# Design review: a minibinder against Rhodobacterales acyl-CoA transferase

Target sequence: MPSTHETAIAALVAALAPHPARVLREAELPHACPAEGLINVQPADPDEGEQHLGTGTREFERDIELECVVQGSDAEERDAGLDALMQGVVALLLADRSLGGAVTYLRVNAPQGTDVVPMDGAESLKGAVLPVTIYYETPDNPME

Starting binder sequence: SEEERRRLALERIMNVIKAKREAKRKFLEIARNTKDKKKIRHAKFFFQVIAQNAAEAIERIFEEYGVHDEKLKREVFEKFNQ

Backbone model:
Amino acid sequence: MPSTHETAIAALVAALAPHPARVLREAELPHACPAEGLINVQPADPDEGEQHLGTGTREFERDIELECVVQGSDAEERDAGLDALMQGVVALLLADRSLGGAVTYLRVNAPQGTDVVPMDGAESLKGAVLPVTIYYETPDNPME
Amino acid sequence: SEEERRRLALERIMNVIKAKREAKRKFLEIARNTKDKKKIRHAKFFFQVIAQNAAEAIERIFEEYGVHDEKLKREVFEKFNQ
């Protein structure tokens, strides 16, 4: 039985399944950016908050960074494509802020841009990081 | 001619290699100038995507120009991986 930590991340990845971009989780191998775009789900370590004295319930906050990449032949196309990709992600996440009860709630934070690298003879890429914070609780056993 | 197609393909491929090398330079500059592990990881991920797209572009260029010389392809990818 997966822990609450794993259940929460899996639910986030599952919520992105309808997105046209290719969705990866903690990619270790090189991947090309497909025409539809690329999203790599990169969780940080969880931060523990309060523990409820009566129940022993433990509160966690976890940053999950969505590394987003698009390709396009000109800057306007890349700008519009990246914006649309991120709008699509936000629409999917805000449609169910509890991820079917896997988390207490989530927040989507402002995107952070990356540099464009021009590629003569191929499509140029543009990327951004879309930070998401999830909030969830475990029993006193933090791996439940 | 085959020689002309080969020359044109290599010209485009060298531009792709230059772009990949510039992406690597930017990643390494970030890695040298910050201690923020998250920032380094993001830079590495974006470089790896660029490098993979570049490798696939080289293969498409060879195919587009009808260049099938396997020795030449190996030499090109040796340069690419430097």
């Amino acid at each position: 039985m997966p822990s609450t930590h794993e259940t929460a991340i899996a639910a986030l990845v599952a919520a992105l399944a309808p997105h046209p971009a290719r969705v990866l989780r903690e990619a270790e191998l090189p991947h090309a950016c497909p025409a539809e775009g690329l999203i790599n789900v990169q969780p940080a370590d969880p931060d523990e908050g309060e523990q409820h004295l009566g129940t022993g319930t433990r509160e966690f906050e976890r940053d999950i960074e969505l590394e987003c990449v698009v390709q396009g032949s000109d800057a306007e196309e890349r700008d519009a494509g990246l914006d649309a990709l991120m709008q699509g992600v936000v629409a999917l996440l805000l449609a169910d802020r509890s991820l079917g009860g896997a988390v207490t709630y989530l927040r989507v934070n402002a995107p952070q841009g990356t540099d464009v690298v021009p590629m003569d003879g191929a499509e140029s890429l543009k990327g951004a990081v879309l930070p998401v914070t999830i909030y969830y609780e475990t029993p006193d056993n933090p791996m439940e | 001619s085959e020689e002309e197609r080969r020359r044109l393909a290599l010209e485009r491929i060298m531009n792709v290699i230059k772009a990949k090398r510039e992406a690597k330079r930017k990643f390494l500059e970030i890695a040298r100038n910050t201690k923020d592990k998250k920032k380094i990881r993001h830079a590495k991920f974006f470089f790896q995507v660029i490098a993979q797209n570049a490798a696939e572009a080289i293969e498409r260029i060879f195919e587009e120009y009808g260049v099938h010389d396997e020795k030449l392809k190996r030499e090109v990818f040796e340069k690419f991986n430097q």

All structures and binding effects described here were computed, and none were measured.

## Design 1

Binder helix 2 received two mutations, K to N at position 38 and V to Q at position 49. K38 had formed a salt bridge with target D63, while V49 had rested against target C33 and L38. Benchmarked against the starting binder, this design ranked far lower for predicted binding.

N38 touched target E65, and Q49 hydrogen-bonded to the backbone of target H31. Losing either the charge pair or the nonpolar packing could have been responsible.

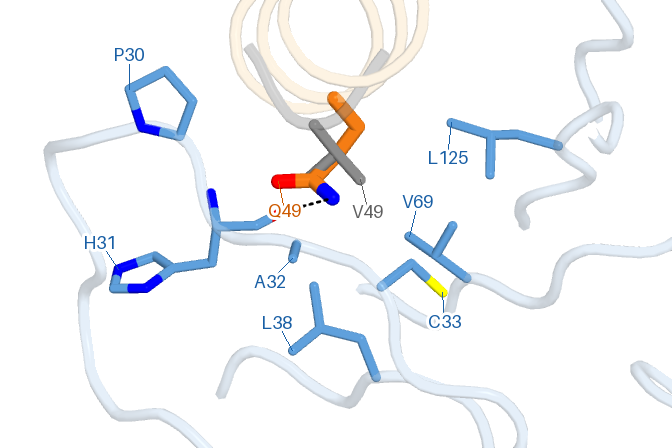
V to Q at position 49, with the old side chain gray, the new one orange and target residues, including H31, C33 and L38, blue. Dashes in these pictures mark polar contacts in a single prediction; a bond that most other predictions lack is treated as absent in the text.

## Design 2

The mutation was F to N at position 45 in helix 2, where the ring had lain across target strand residues L38, N40 and E67. It was expected to weaken the complex, and the starting binder remained the current lead.

N45 hydrogen-bonded to target E67 but lost the other two partners. A small amide probably could not replace the broad surface of a ring.

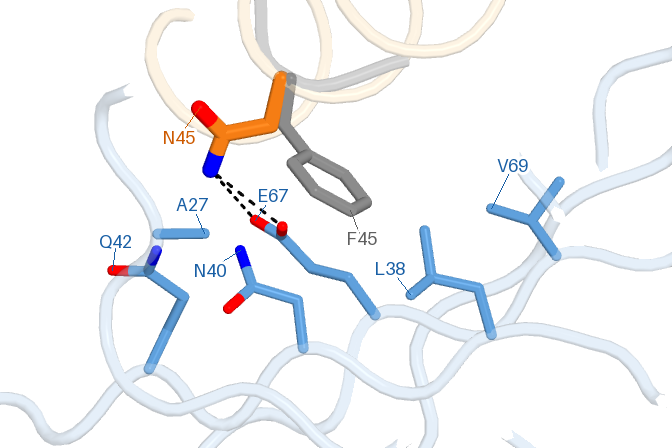
F to N at position 45, with target L38, N40 and E67.

## Design 3

This design combined A to I at position 19 in helix 1 with V to F at position 49. A19 had touched target M119, and V49 target C33 and L38. The predicted consequence was greatly weakened binding.

Neither new side chain could be placed reliably against the target. Both were larger, so crowding was plausible, but there were no dependable contacts to confirm it.

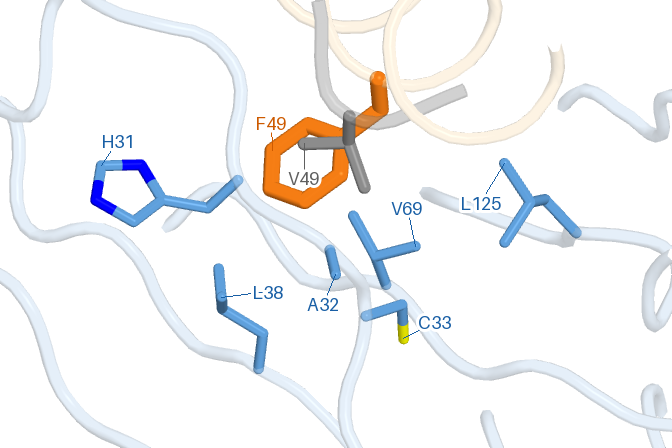
V to F at position 49, with target C33, L38 and V69.

## Design 4

The mutation was A to S at position 19, where alanine had leaned on target loop residue M119. Compared with the current lead, the variant ranked higher for predicted binding and was carried forward.

S19 kept that contact and added a hydrogen bond to the backbone of target D120, which also formed one with the backbone of binder V16. The hydroxyl probably helped secure this loop while adding little bulk.

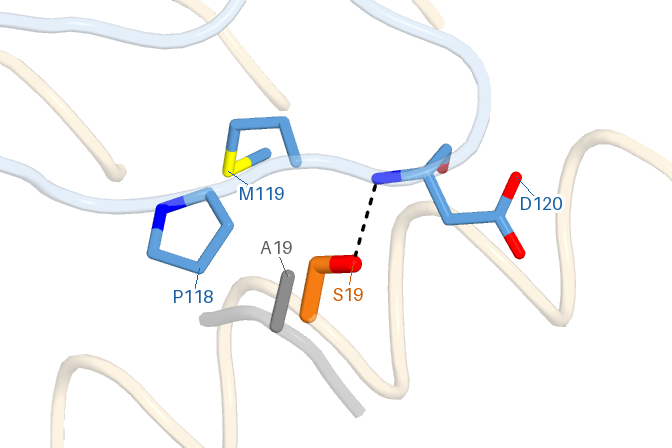
A to S at position 19, with target P118, M119 and D120.

## Design 5

Helix 2 received F to W at position 46 and N to T at position 53. F46 had covered target V69, D115, V117 and L125 through G127. N53 had touched target A32 and C33, hydrogen-bonding to the latter's backbone. The pair was expected to leave the complex about as stable, and was not kept.

W46 added a hydrogen bond to target D115. T53 retained the backbone bond and reached target M119 and L125. Meanwhile binder V16 and S19 lost their bonds to target D120, so gains and losses may have cancelled.

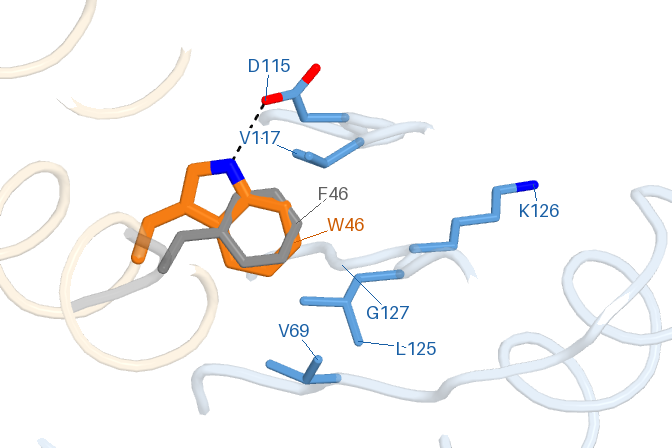
F to W at position 46, with target V69, D115 and V117.

## Design 6

The mutation was H to L at position 42 in helix 2. Histidine had hydrogen-bonded to target E67 and sat against both E67 and V129. The modelled consequence was much weaker binding.

L42 touched the same two residues but could not make the hydrogen bond. Covering a carboxylate with a nonpolar group, while removing its polar partner, was the likely cost.

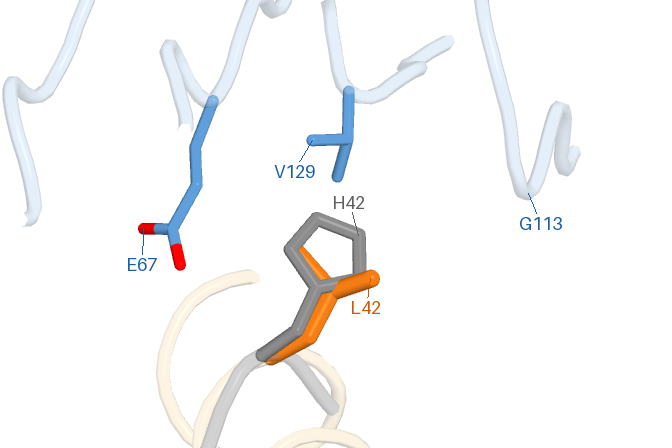
H to L at position 42, with target E67 and V129.

## Design 7

The mutation Q to N at position 48 shortened a helix 2 side chain that had only grazed target P30 and H31. Against the current lead, it ranked about equally for predicted binding and was not adopted.

N48 settled against target P30. Exchanging one amide for another at the rim of the interface apparently mattered little.

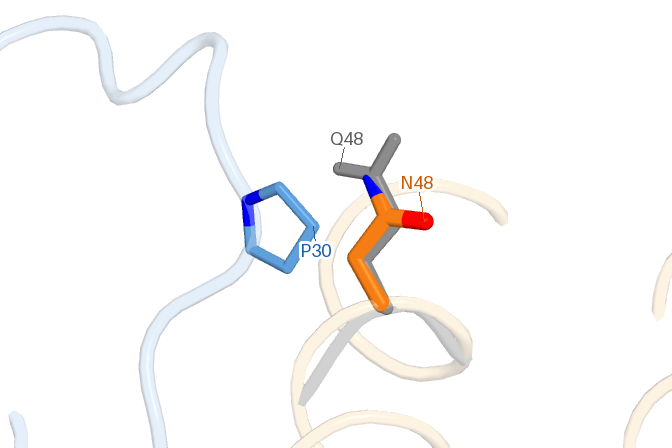
Q to N at position 48, with target P30.

## Design 8

The mutation F to L at position 46 replaced the ring spanning target V69, D115, V117 and L125 through G127. It was expected to leave the strength of the complex essentially unchanged, and F46 stayed.

L46 kept only target V69 and V117, but binder F45 gained contact with target V69, and binder V49 with target L125. These neighbors may have compensated for the smaller side chain.

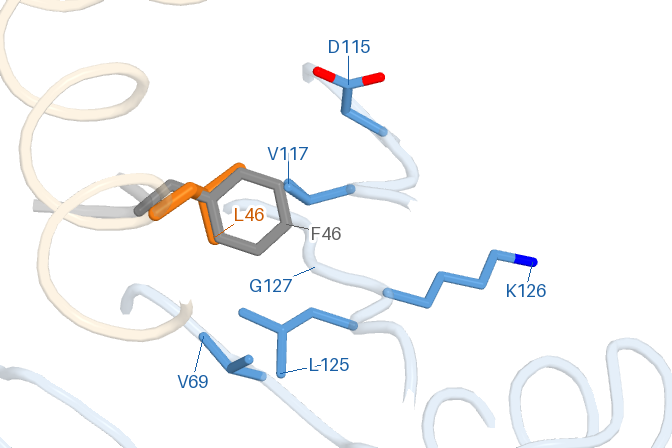
F to L at position 46, with target V69, V117 and L125.

## Design 9

The mutation was R to M at position 12 in helix 1. In the current lead, arginine had only brushed target D120 and G121. The predicted consequence was roughly preserved binding, and R12 was retained.

M12 found no lasting contact with the target. With the arginine so loosely engaged in this background, there was probably little to lose.

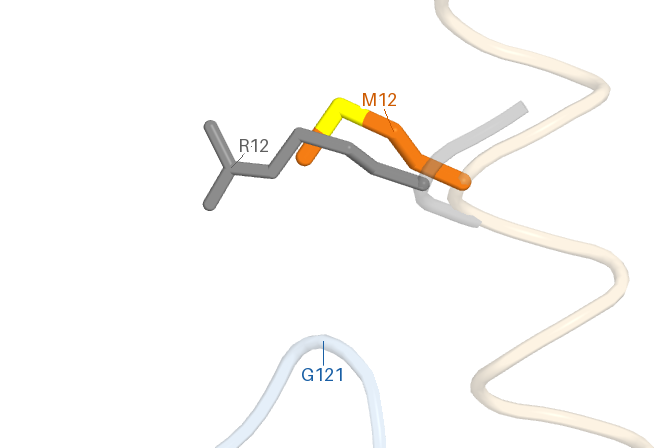
R to M at position 12, with target G121.

## Design 10

The mutation was F to I at position 46, where the ring had covered the target strand patch around V69, V117 and L125. Benchmarked against the current lead, the variant ranked about level for predicted binding and was set aside.

I46 merely skimmed those residues, while binder V49 reached target L125 and binder I50 reached target M119. Nonpolar packing again seemed able to redistribute along the helix.

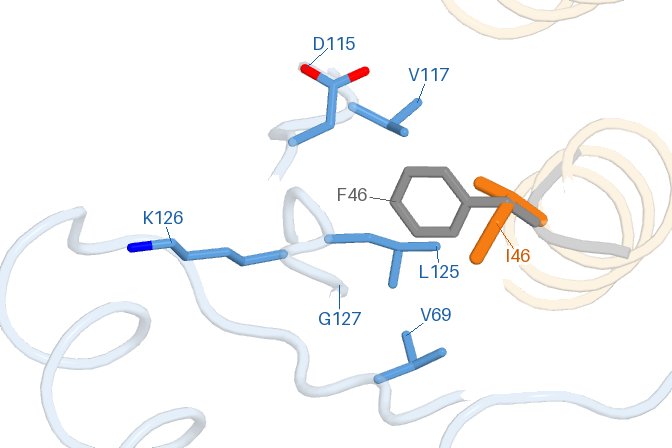
F to I at position 46, with target V69, V117 and L125.

## Design 11

Helix 2 received I to V at position 50 and N to S at position 53. I50 had contacted target V117 and L125, while N53 had touched target A32 and C33 and bonded to the C33 backbone. Together, the mutations were expected to strengthen the complex, and both joined S19 in the current lead.

V50 kept both partners. S53 preserved the backbone bond and touched target A32 and L125. On helix 1, R12 hydrogen-bonded to the backbone of target G121, and A23 met target V117. Smaller side chains may have let the binder seat more closely, though neither mutation was tested alone.

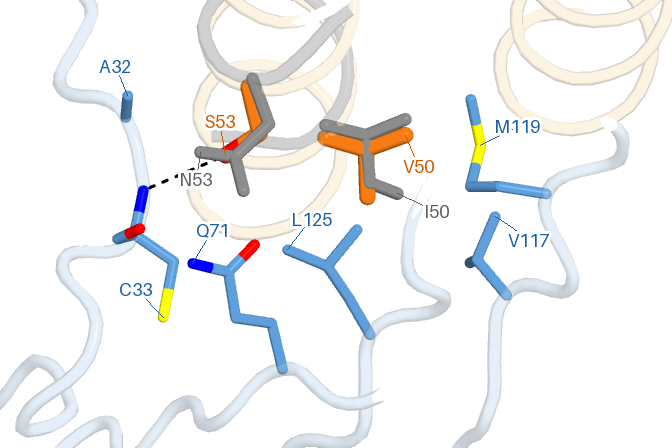
I to V at position 50 and N to S at position 53, with target A32, C33, V117 and L125.

## Design 12

This design paired H to L at position 42 with S to T at position 53. H42 had hydrogen-bonded to target E67, and S53 to the backbone of target C33. The computed consequence was sharply weakened binding.

T53 kept serine's contacts, whereas L42 lost its hydrogen bond. That loss probably contributed, as in design 6, although threonine may have added to the cost.

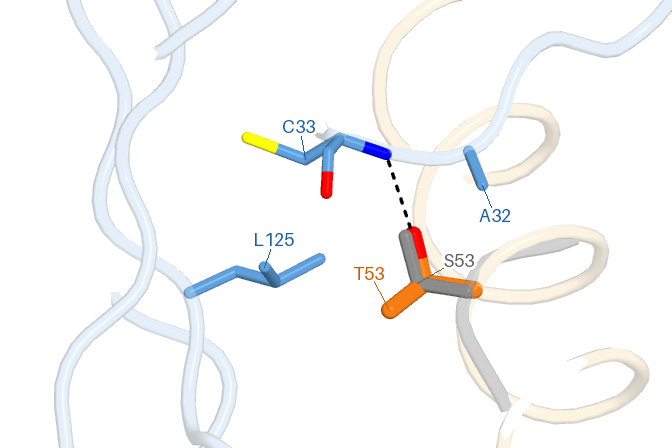
S to T at position 53, with target A32, C33 and L125.

## Design 13

Here H to L at position 42 was made alone, replacing the histidine that had bonded to target E67 and touched target V129. Relative to the current lead, it ranked lower for predicted binding.

Leucine again kept the packing without the hydrogen bond, which supported a need for a polar partner there. The drop was smaller than in design 12, suggesting that T53 had carried its own penalty.

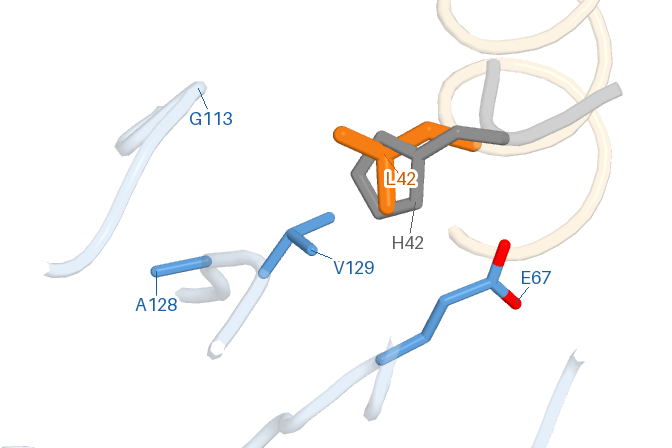
H to L at position 42, with target E67, A128 and V129.

## Design 14

The mutations were F to W at position 46 and S to T at position 53. F46 had covered the patch around target V69 and V117, while S53 had engaged target A32, C33 and L125. The combination was expected to weaken the complex.

W46 gained a hydrogen bond to target D115, but binder V16 and S19 lost theirs to target D120. The same two residues had been neutral in design 5, perhaps because threonine there replaced asparagine rather than the smaller serine.

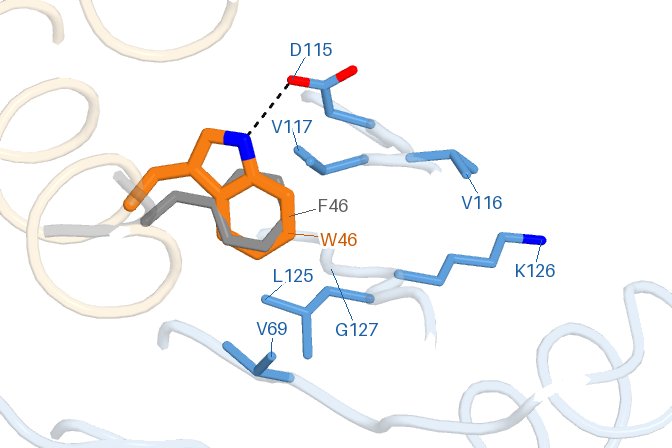
F to W at position 46, with target D115, V117 and L125.

## Design 15

This design joined Q to N at position 48 with S to T at position 53. Q48 had lightly touched target P30 and H31, and S53 had sat against target A32 and L125 while bonding to C33. The predicted consequence was weaker binding.

N48 met target P30 and T53 retained serine's partners, so the contacts did not explain the drop. Since N48 had been neutral earlier, threonine's extra methyl group was the likelier cause.

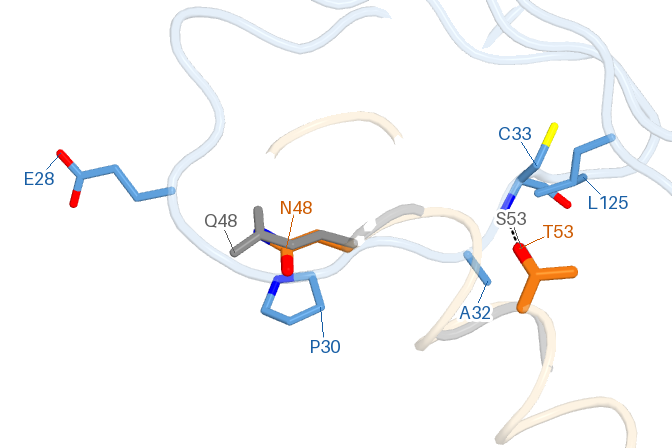
Q to N at position 48 and S to T at position 53, with target P30, A32, C33 and L125.

## Design 16

The mutation was N to K at position 15 in helix 1, where asparagine had rested on target D120. Benchmarked against the current lead, the variant ranked about equally for predicted binding and was not kept.

K15 touched the same aspartate without forming a salt bridge. An opposite charge nearby apparently offered little by itself.

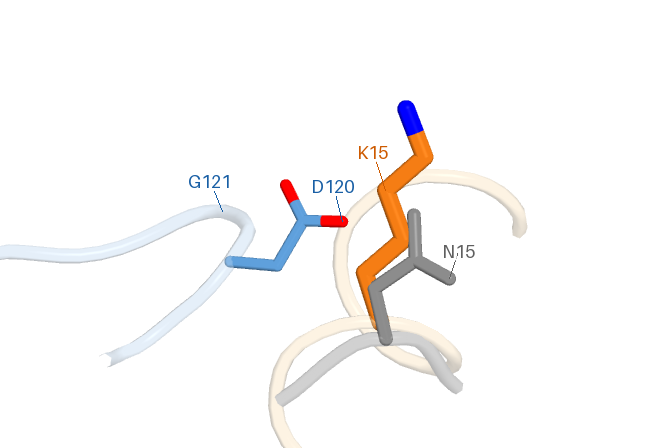
N to K at position 15, with target D120 and G121.

## Design 17

The mutations were K to A at position 20 in helix 1 and S to T at position 53. K20 had scarcely reached target M119, while S53 had contacted target A32, C33 and L125. The pair was expected to weaken the complex.

A20 made no persistent contact, and T53 kept serine's partners, so the contacts offered no clear explanation. The recurring decline with T53 pointed toward it, though losing lysine could not be excluded as a cause.

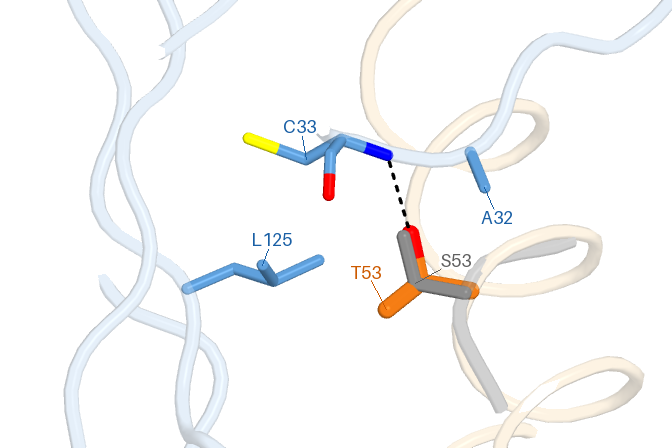
S to T at position 53, with target A32, C33 and L125.

## Design 18

The mutation was V to E at position 50, where valine had nestled against target V117 and L125. The modelled consequence was far weaker binding.

The binder shifted on the target. E50 lay against target M119 and L125, while binder R12 and N15 lost hold of target G121 and D120. Burying a carboxylate among nonpolar side chains was probably costly enough to displace the helices.

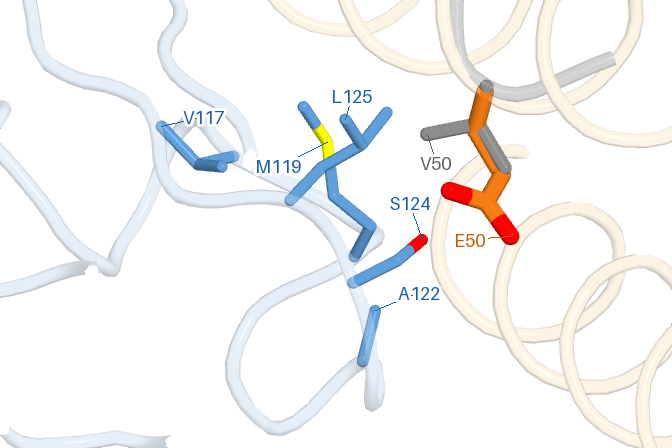
V to E at position 50, with target V117, M119 and L125.

## Design 19

This design combined R to M at position 12 with I to V at position 61 in helix 2. R12 had hydrogen-bonded to the backbone of target G121, a residue that I61 had only grazed. Against the current lead, the variant ranked lower for predicted binding.

M12 touched that glycine without bonding, V61 remained marginal, and binder V16 and S19 lost their bonds to target D120. Unlike in design 9, arginine had a hydrogen bond to lose, which may explain the difference, although V61 could also have contributed.

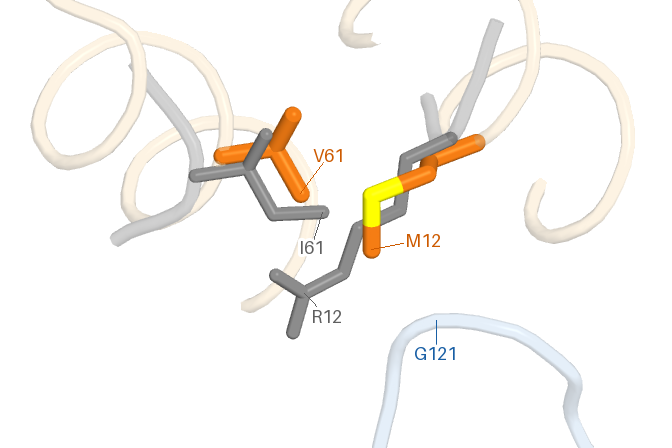
R to M at position 12 and I to V at position 61, with target G121.

## The best design and what the target favored

Design 11 was the best overall, with far better predicted binding than the start and a confidently modelled interface. It carried A to S at position 19, I to V at position 50 and N to S at position 53.

Final binder sequence: SEEERRRLALERIMNVIKSKREAKRKFLEIARNTKDKKKIRHAKFFFQVVAQSAAEAIERIFEEYGVHDEKLKREVFEKFNQ

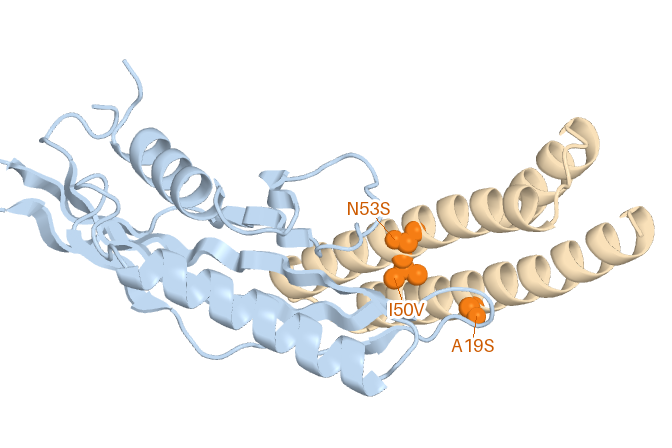
The final complex, with the target pale blue, the binder pale orange and side chains that differ from the start as orange spheres.

On binder helix 2, the predictions favored a nonpolar core flanked by hydrogen bonds. H42 partnered target E67, aromatic F45 covered target L38 and N40, and compact V49 and V50 met target C33, L38, V117 and L125. Position 46 tolerated several hydrophobic side chains despite its broad footprint. Alongside V50, position 53 did best as a small serine bonding to the backbone of target C33.

On helix 1, they favored hydrogen bonds to the target's loop backbone, from S19 to target D120 and, less certainly, from R12 to target G121. Binder positions 15 and 48 accepted the single mutations tried.

The predictions argued against leucine at binder position 42, a small polar residue at 45, a negative charge at 50 and probably threonine in place of serine at 53. Larger side chains at 19 and larger or polar ones at 49 also looked unfavorable, although that evidence came only from paired mutations.